# Editing an antibody Fv against a PIN domain protein

A glutamate at the end of a helix is the landmark of this site on a PIN domain-containing protein from Bacillales. The starting antibody Fv surrounds it with hydrogen bonds and also reaches the acidic and hydrophobic side chains nearby. Nothing here is measured: the structures and the effects of the edits all come from computational prediction.

Target: MAERKSGEMKQYTIDTNVLRYKANSKAEPSHKKAAKLFWKQVIQEIQDGEAIIGVPQEVIRELKFQSSTLSPKENEHISDLLEPCQEVLPDLANINIEHKIREMSAYVRSEFTTVVDERKMEYPAVADSRILHAAYYSDSVLVTSNIKEFLLYPLLFDDWNRLYDLLNKEYVNIPTELYQEIHKDPFFKSLLSDFHGLNQAIEDNEQPDT

Starting Fv: VH: EVQLQQSGPELVKPGASVKMSCKASGYTSPNENMHWVKQKPGQGLEWIGYINLAFGTTKYNEKFKGKATLTSDKSSSTAYMELSSLTSEDSAVYYCARAVNGIYWGQGTLVTVSA VL: DIVMTQSPATLSVTPGDRVSLSCRASQSIRKFLHWYRQKSHESPRLLIKYASQLESGIPSRFSGSGSGSDFTLSINSVEPEDVGVYYCQNLKKYPRTFGSGTKLEIK

Predicted starting complex, target first:
């Protein structure tokens, strides 16, 4: 497992709670403090030209749905936080890839005792699968408070520090022995190969007609 | 590729109101804030405020509260600015801009207030 | 409100000259400053983000420096197409105030 290169432009992909915990005056104080620290760090990285933030289309849909139930001040704060966010990560809406993500998660959850930092892998909902895919497609560090829903994410890469736990302020990595055990499994290899093939097909179809 | 198309020039009388538009097309950004900027003839740039095209939230420069009203139409990705109680001080070019660091500017709407 | 003060108001130069434009903020804005150029009868165009980051598609003869309250836009070798008015903008606080501008002319 290779370490992520220092000094390259880092892309962060954020979920809805990364915004909500910062903006919500009623958020649990430790959650709000964690979000505040993350935003301070990433804004400094953006200012220094070292990072960009992508927001999945699914997160934008969630924010739009929630906007009618949030206070005007909370909505304003979210609008302010989105100013430095440079990219909408496309909603690929690919049912085959969403199914593959959930299939891989279910297989790993069923066949391996995947407990990382006392959190057992969960089966992701459709919304979580879309967020995970957007992060993967953009080669991102995925930032979330819902680690167990995204424990498949680091298994999709051959480097580490891909999944960042907002609340505990640390990267979550699959222990090396467990990572190797899962990646040696013939059926997981087959699922991962299918996953890569499906993503390559999307990239081929999205070349511009110029 | 984001494009911002603004409505055409306006010639209006003192005391009247005017409503101008800015239509966004192309790729969207998570930053859906549409900013408005005033430029009087031969003068500099003055920030008016923004409206979030997704959520409808607004933020105003205090100087323009009561003068400018920002609204939007989500279905057409169009932002509107209404200027009320017009005086000669309101004669200017008004720009919309996407706040992806000011990367995309509309072509401007000239407002001339003349008796 | 943060007041942005630009100097000089007008700068007349010969093509090939190296020039520096100054922008001062009334309080620290760290690196939260953008530079724009506005050519006659055109909309402003972003040149420099966050004090020093060159925008894509802008020639490398443009550079920005500074942090806190004192900022400089430099043009290594002025070309005739660089004529226009240059503005700095505060990105630290609302309102997002602009400087008064520096007009760059060719002799």
């Amino acid at each position: 497992m290779a370490e992520r290169k220092s000094g390259e432009m880092k892309q962060y992909t954020i979920d809805t709670n990364v915004l909500r915990y910062k903006a919500n005056s009623k958020a649990e104080p430790s959650h709000k403090k964690a979000a505040k620290l993350f935003w301070k760090q990433v804004i400094q990285e953006i200012q220094d030209g070292e990072a960009i933030i992508g927001v999945p289309q699914e997160v934008i849909r969630e924010l739009k749905f929630q906007s009618s139930t949030l206070s005007p001040k909370e909505n304003e704060h979210i609008s302010d936080l989105l100013e430095p966010c440079q990219e909408v990560l496309p909603d690929l809406a690919n049912i085959n890839i969403e199914h593959k993500i959930r299939e891989m998660s279910a297989y790993v959850r069923s066949e391996f005792t995947t407990v990382v930092d006392e959190r057992k892998m969960e089966y992701p909902a459709v919304a979580d699968s879309r967020i995970l895919h957007a992060a993967y497609y953009s080669d991102s560090v995925l930032v979330t408070s819902n680690i167990k829903e995204f424990l498949l994410y680091p298994l999709l890469f051959d480097d580490w520090n891909r999944l960042y736990d907002l609340l505990n302020k640390e990267y979550v990595n699959i222990p090396t022995e467990l990572y190797q055990e899962i990646h040696k499994d013939p059926f997981f290899k087959s699922l991962l190969s299918d996953f890569h093939g499906l993503n390559q097909a999307i990239e081929d179809n999205e070349q511009p007609d110029t | 590729e984001v494009q911002l198309q603004q409505s055409g020039p306006e010639l209006v009388k003192p005391g009247a109101s005017v409503k101008m538009s800015c239509k966004a097309s192309g790729y969207t950004s998570p930053n859906e804030n549409m900013h408005w900027v005033k430029q009087k003839p031969g003068q500099g740039l003055e920030w008016i405020g923004y409206i979030n095209l997704a959520f409808g939230t607004t933020k105003y420069n205090e100087k323009f509260k009561g003068k400018a009203t920002l609204t939007s139409d989500k279905s057409s990705s169009t932002a509107y600015m209404e200027l009320s109680s017009l005086t000669s001080e309101d004669s200017a070019v008004y720009y919309c801009a996407r706040a992806v660091n000011g990367i995309y500017w509309g072509q401007g709407t000239l407002v001339t207030v003349s008796a | 409100d943060i007041v942005m003060t630009q100097s000089p108001a007008t700068l007349s130069v010969t093509p090939g000259d190296r020039v520096s434009l100054s922008c001062r903020a009334s309080q620290s804005i760290r690196k939260f400053l953008h530079w724009y150029r506005q050519k006659s009868h055109e909309s402003p165009r972003l040149l420099i983000k966050y004090a020093s980051q060159l925008e894509s598609g802008i020639p490398s003869r443009f550079s920005g420096s500074g942090s806190g309250s004192d900022f400089t836009l430099s043009i290594n070798s002025v070309e005739p197409e660089d004529v226009g008015v240059y503005y700095c903008q505060n990105l630290k606080k609302y309102p997002r105030t602009f400087g008064s501008g520096t007009k760059l002319e060719i002799k």

Residues are numbered sequentially along each chain, not by an antibody scheme. The glutamate is target E83, and its partners are heavy-chain N31, N33 and H35 in CDR-H1. CDR-H2 meets target residues from L63 to L82, while the light chain covers target I43, I46 and Q47 and reaches D80. Each trial is compared with the parent sequence, meaning the best design so far.

Trial 1. Heavy-chain T28S and N33L, with light-chain Y50T, sharply decrease predicted affinity. In the parent sequence, heavy-chain N33 hydrogen-bonds to target E83 and the backbone of S79, which a leucine side chain cannot do. Light-chain Y50 rests against target I46 and Q47, whereas heavy-chain T28 only grazes target V88. The variant cannot be placed reliably on the target. Losing the asparagine or the tyrosine could explain this, and the edits are dropped.

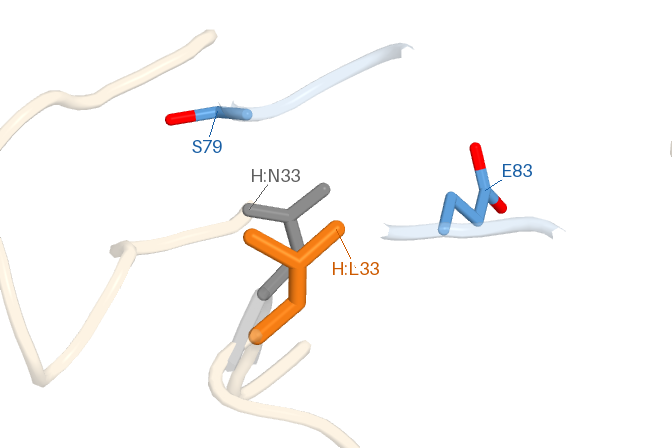
Heavy-chain N33L is shown beside target S79 and E83, with the old side chain gray, the new one orange and the target residues blue. Dashes in these pictures mark polar contacts in a single prediction; the description keeps to bonds found in a majority of the models.

Trial 2. Heavy-chain A99Q comes out ahead in the prediction and enters the parent sequence. The alanine in CDR-H3 has no lasting contact, while the longer glutamine just reaches target E83. Heavy-chain N33 meanwhile stops packing against that glutamate but keeps its hydrogen bonds. An amide is a reasonable neighbor for a carboxylate, although so faint a contact does not really explain the gain.

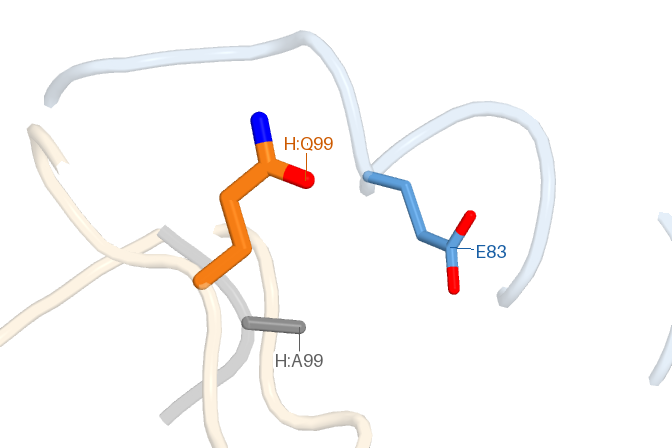
Heavy-chain A99Q is shown with target E83.

Trial 3. With heavy-chain Y27F and light-chain Y50L, the design scores far below the parent sequence and is set aside. No dependable binding geometry emerges. Heavy-chain Y27 has no stable contact to lose at this stage, so suspicion falls on the light-chain edit. Leucine is hydrophobic, but it may be a poor substitute for a broad ring lying across target I46 and Q47.

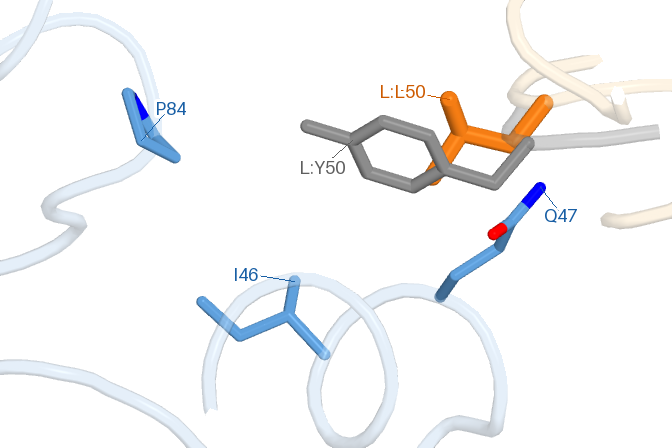
Light-chain Y50L appears beside target I46, Q47 and P84.

Trial 4. Light-chain K31H alone causes a large decrease in predicted affinity. In the parent sequence, this CDR-L1 lysine lies along target Q47 and forms a salt bridge with D48. Histidine is shorter and mostly uncharged at neutral pH, so it probably cannot maintain that pairing, though the modelled complex is too uncertain to show it. The lysine stays.

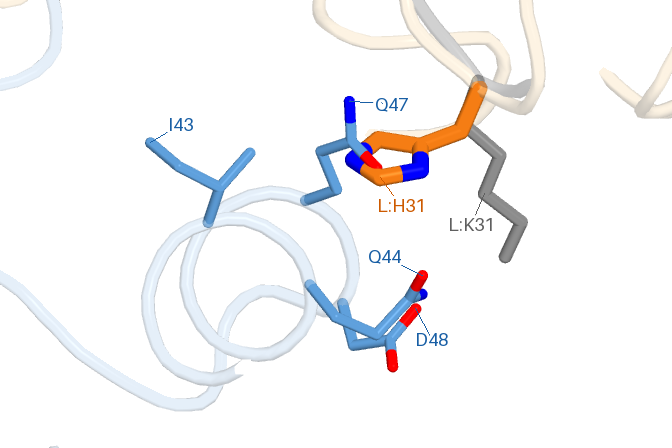
Light-chain K31H is overlaid on the parent's pose, near target I43, Q44, Q47 and D48.

Trial 5. Heavy-chain F55K comes out far behind in the prediction and is discarded. The CDR-H2 phenylalanine nestles among target L63, K64, S67, I78 and L82, a largely hydrophobic patch. Lysine would bring a charge into that patch, close to the target's own positive K64. This mismatch is a likely reason why the variant finds no convincing placement.

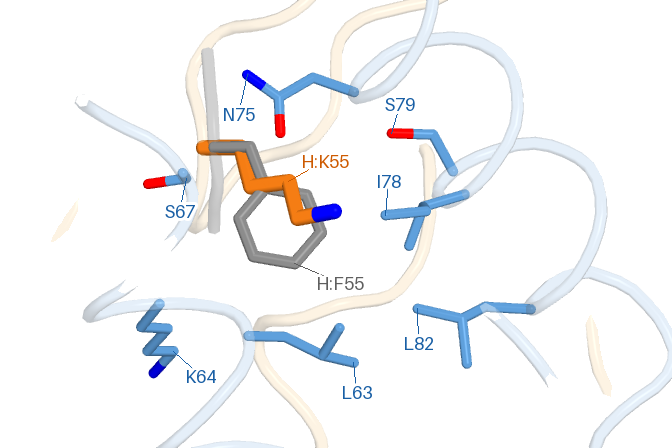
Heavy-chain F55K is superimposed on the parent's pose, among target residues including L63, K64, I78 and L82.

Trial 6. Heavy-chain Y27V and K59R leave predicted affinity about the same. Arginine in CDR-H2 reproduces the lysine's packing against target E76 and its salt bridges with E76 and D80, suggesting that either positive side chain serves. Heavy-chain position 27 makes no persistent contact before or after. Elsewhere, packing lapses between heavy-chain N52 and target S79, and between light-chain K31 and target Q47. The parent sequence is retained.

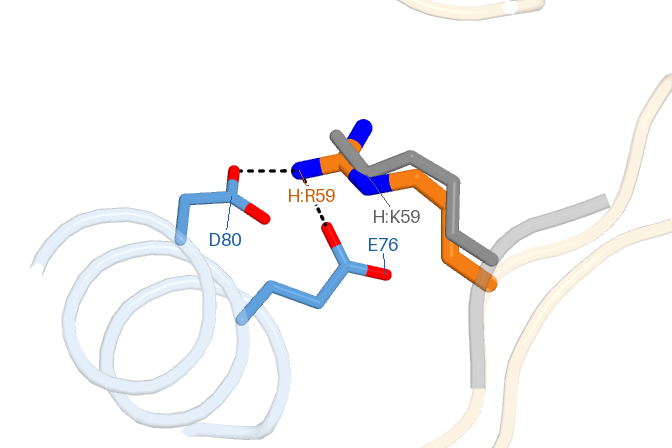
Heavy-chain K59R is drawn with target E76 and D80.

Trial 7. Pairing heavy-chain K59P with light-chain R30K makes predicted affinity fall steeply, and neither edit is kept. Light-chain R30 only brushes target I43, so the proline is the likelier cause. It removes the charge that pairs with target E76 and D80, and its ring may also distort the backbone. The prediction offers no trustworthy structure in which to separate these effects.

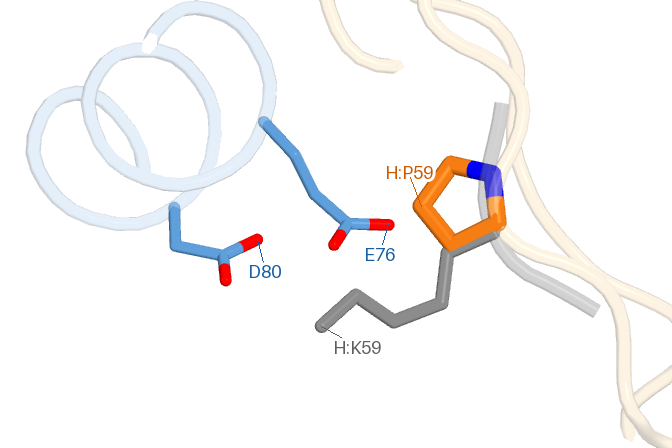
Heavy-chain K59P is shown next to target E76 and D80.

Trial 8. Heavy-chain P30I with light-chain Y94I scores far below the parent sequence, which stands. The CDR-H1 proline fits against target V55 and the stretch from C85 to V88. The CDR-L3 tyrosine hydrogen-bonds to target D80 and E83. Isoleucine changes the shape of the first position and removes the hydroxyl from the second, and either could be why the binding mode is left unresolved.

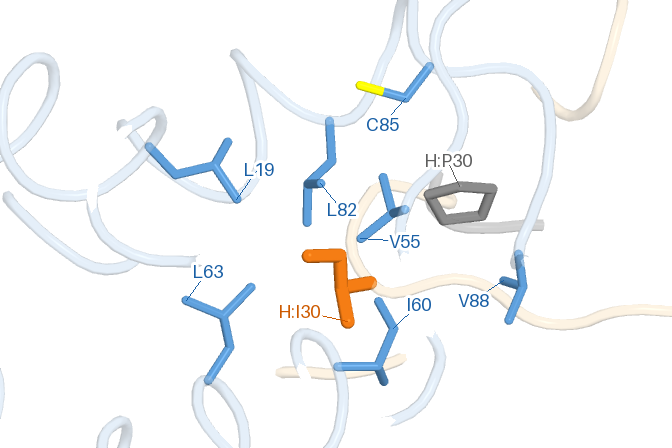
Heavy-chain P30I is laid onto the parent's pose, with target residues including V55, I60, C85 and V88.

Trial 9. Heavy-chain P30T, N31F and F55L together increase predicted affinity, and all are carried forward. Threonine gives up the proline's packing and only skims target E87. The new phenylalanine trades the asparagine's contacts with target E83 for packing against I60, L82, C85, Q86 and E87. Leucine still covers target L63, K64 and I78, though no longer S67 or L82. Heavy-chain S29 gains a hydrogen bond to target E87, while heavy-chain N52 loses its bond to target S79, and light-chain Y94 and R96 lose their polar links to target E83. Burial of the new ring plausibly outweighs the losses, but no single edit can be credited.

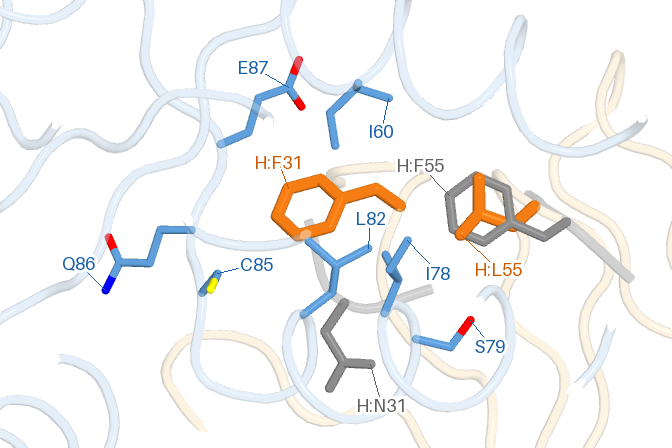
Heavy-chain F55L and N31F are shown among target I60, I78, S79, L82, C85, Q86 and E87.

Trial 10. Heavy-chain Q99A, a return to the starting residue, scores about level with the parent sequence. Glutamine at this point packs against target E83, whereas alanine makes only glancing contact. The earlier advantage of glutamine therefore seems to depend on its surroundings, which have since changed. With nothing gained, glutamine remains.

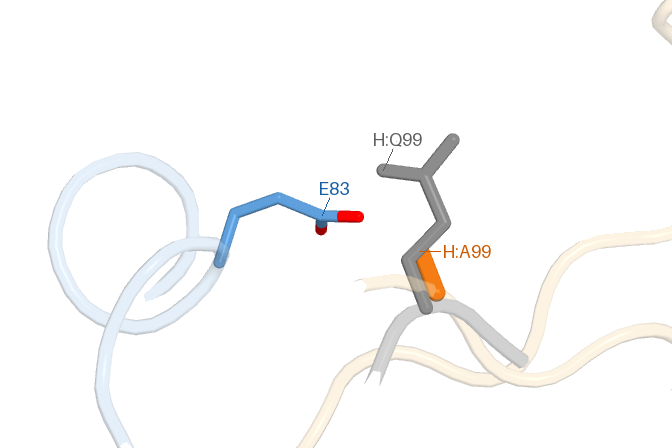
Heavy-chain Q99A appears with target E83.

Trial 11. Heavy-chain T30I and light-chain Y50E put the design far behind in the prediction, and both are dropped. The threonine has little to lose, having only marginal contact with target E87, although a bulkier residue might crowd its loop. Glutamate replaces the ring over target I46 and Q47 with a negative charge, potentially near target D48. That looks unfavorable, but without a credible model of the complex, neither edit can be cleared.

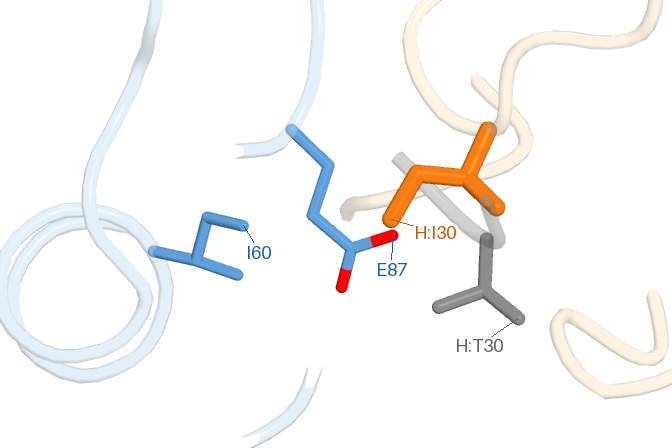
Heavy-chain T30I is drawn beside target I60 and E87.

Trial 12. With heavy-chain T30G, Y50F and L55I, predicted affinity decreases, so the parent sequence is unchanged. Glycine makes no regular contact. Phenylalanine still leans on target S79 but lacks the hydroxyl that bonded to D80, and heavy-chain K59 also loses its salt bridge to that aspartate. Isoleucine meets the polar target S67 and N75 instead of L63, K64 and I78. A new backbone hydrogen bond from heavy-chain S29 to target E87, and packing of heavy-chain N33 against target E83, apparently fail to compensate.

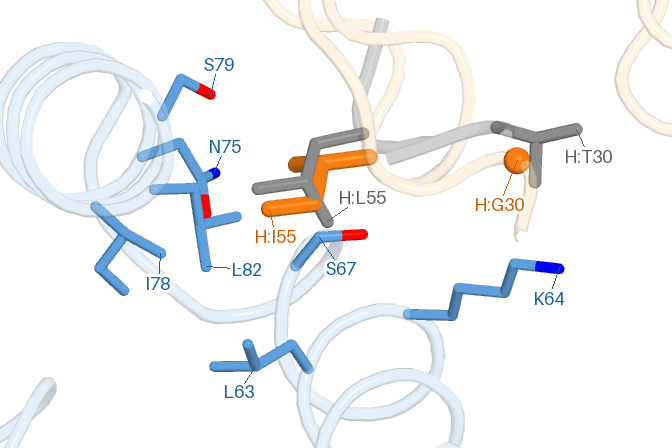
Heavy-chain L55I and T30G are shown with target residues including L63, K64, S67, N75 and I78.

Trial 13. Heavy-chain N52L and K59N, together with light-chain Q53N, score far below the parent sequence and are not adopted. The variant's orientation is uncertain, so only the old contacts offer clues. Heavy-chain N52 sits against target S79, and heavy-chain K59 supplies a charge for target E76 and D80 that asparagine lacks. Light-chain Q53 touches target G49 and hydrogen-bonds to the backbone of I46 and Q47, which a shorter amide may not reach.

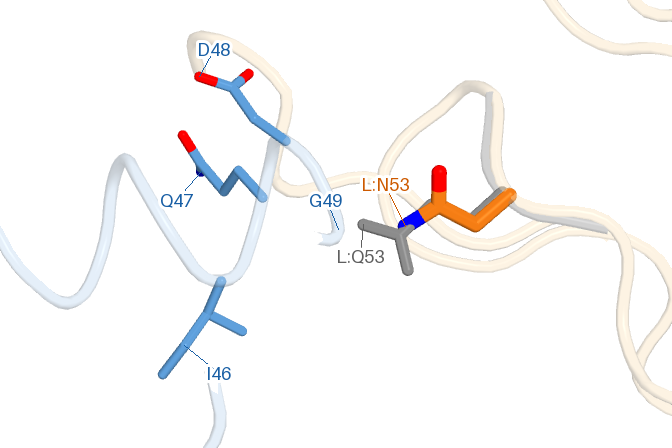
Light-chain Q53N is overlaid on the parent's pose, beside target I46, Q47, D48 and G49.

Trial 14. Heavy-chain Y27N, N33G and T57E greatly decrease predicted affinity and are discarded. The tyrosine only lightly touches target E87 and L89. Glycine, however, removes the side chain that bonds to target S79 and E83. The threonine lies against target N75 and E76 and hydrogen-bonds to S79, so a glutamate there would face an acidic surface. Lost bonds and charge repulsion could both contribute to the absence of a well-defined complex.

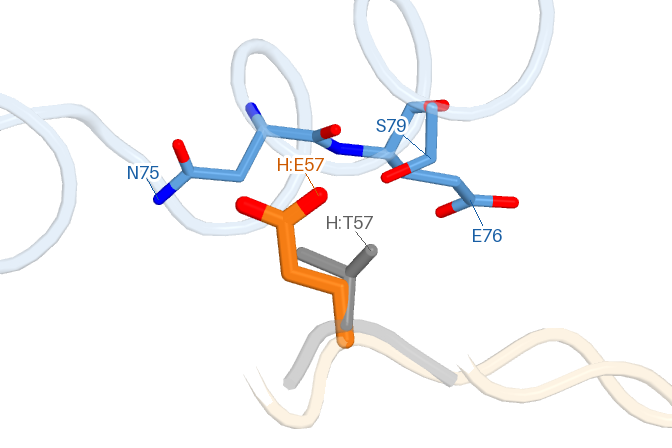
Heavy-chain T57E is placed on the parent's pose, near target N75, E76 and S79.

Trial 15. Heavy-chain E32Q with light-chain R30D comes out ahead in the prediction, giving a new parent sequence. The glutamate has no consistent contact, but glutamine hydrogen-bonds to the backbone of target C85, perhaps because an amide can donate a bond where a carboxylate cannot. Light-chain position 30 stays peripheral, grazing target I43 and Q47 before and only Q47 after. Heavy-chain V100 also gains packing against target P84, and the backbone of light-chain K31 bonds to target Q47. The glutamine offers the more direct explanation, though the edits are not tested apart.

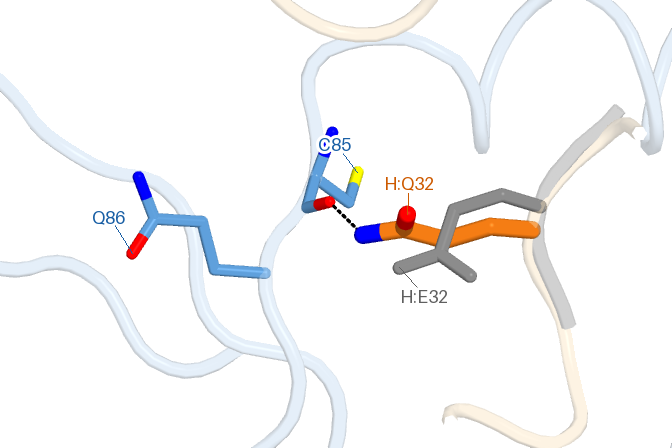
Heavy-chain E32Q is shown with target C85 and Q86.

Trial 16. Heavy-chain Q99A with light-chain F32R and K93G makes little difference to predicted affinity. Arginine keeps the phenylalanine's contact with target Q47 but not with I43. Heavy-chain position 99 just brushes target E83 either way, and light-chain position 93 stays unengaged. Heavy-chain Y27 loses its bond to target E87 and its packing against L89, and heavy-chain V100 no longer packs against target E83. The contacts do not explain why these losses cost so little. The parent sequence stands.

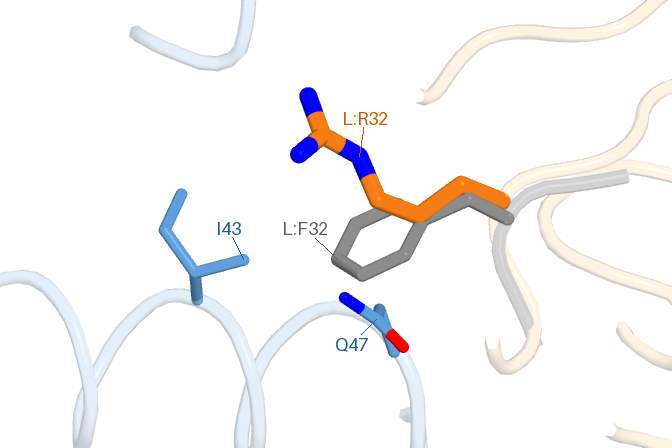
Light-chain F32R appears beside target I43 and Q47.

Trial 17. Heavy-chain N101V roughly ties with the parent sequence in the prediction and is not kept. Valine in CDR-H3 settles against target Q86, which the asparagine scarcely reaches, while heavy-chain Y27 loses its packing against target L89. The two small changes may cancel.

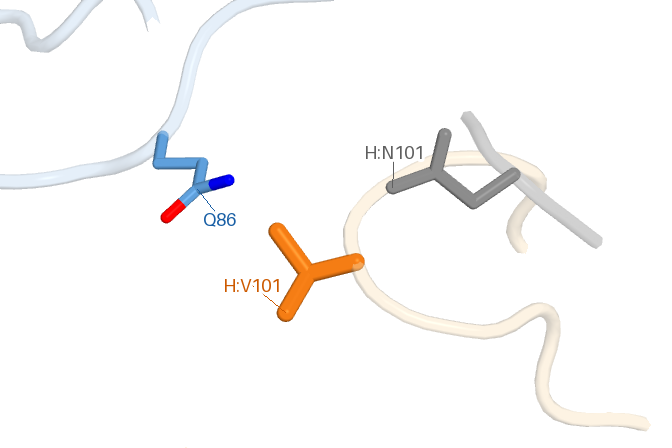
Heavy-chain N101V is shown near target Q86, with the parent laid onto the variant's pose.

The best design overall comes from trial 15. It carries heavy-chain P30T, N31F, E32Q, F55L and A99Q, plus light-chain R30D. It scores far above the starting Fv in the prediction, and its interface is modelled with confidence.

Final Fv: VH: EVQLQQSGPELVKPGASVKMSCKASGYTSTFQNMHWVKQKPGQGLEWIGYINLALGTTKYNEKFKGKATLTSDKSSSTAYMELSSLTSEDSAVYYCARQVNGIYWGQGTLVTVSA VL: DIVMTQSPATLSVTPGDRVSLSCRASQSIDKFLHWYRQKSHESPRLLIKYASQLESGIPSRFSGSGSGSDFTLSINSVEPEDVGVYYCQNLKKYPRTFGSGTKLEIK

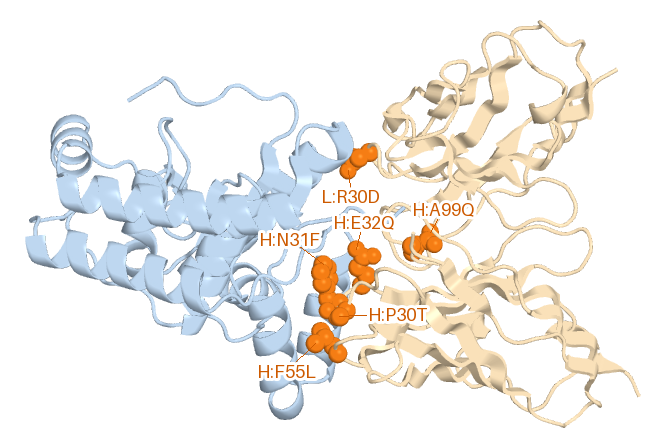
The whole final complex is shown with the target pale blue, the binder pale orange and the side chains that differ from the start as orange spheres.

The predictions favor a binder that meets the target's acidic helix with hydrogen-bond donors and positive charge. Heavy-chain N33 and H35 hold target E83, heavy-chain T57 bonds to target S79, and the hydroxyl of heavy-chain Y50 reaches target D80. Lysine or arginine at heavy-chain position 59 pairs with target E76 and D80.

Beside this polar center, the favored combination puts an aromatic ring at heavy-chain position 31, against target I60 and L82, and leucine at heavy-chain position 55, against target L63 and I78, where phenylalanine also fits. A neutral amide at heavy-chain position 32 reaches the target backbone. Around target I46 to D48, the predictions favor keeping the charge of light-chain K31, the ring of light-chain Y50 and the long amide of light-chain Q53. Heavy-chain positions 99 and 101 and light-chain positions 32 and 93 appear more tolerant.

The clearest edits to avoid are heavy-chain F55K and light-chain K31H, each of which sharply lowers predicted affinity on its own. Designs also fall behind whenever they replace light-chain Y50 or heavy-chain N33, lose the charge at heavy-chain position 59, or put isoleucine at heavy-chain position 30, although that evidence comes only from combined edits.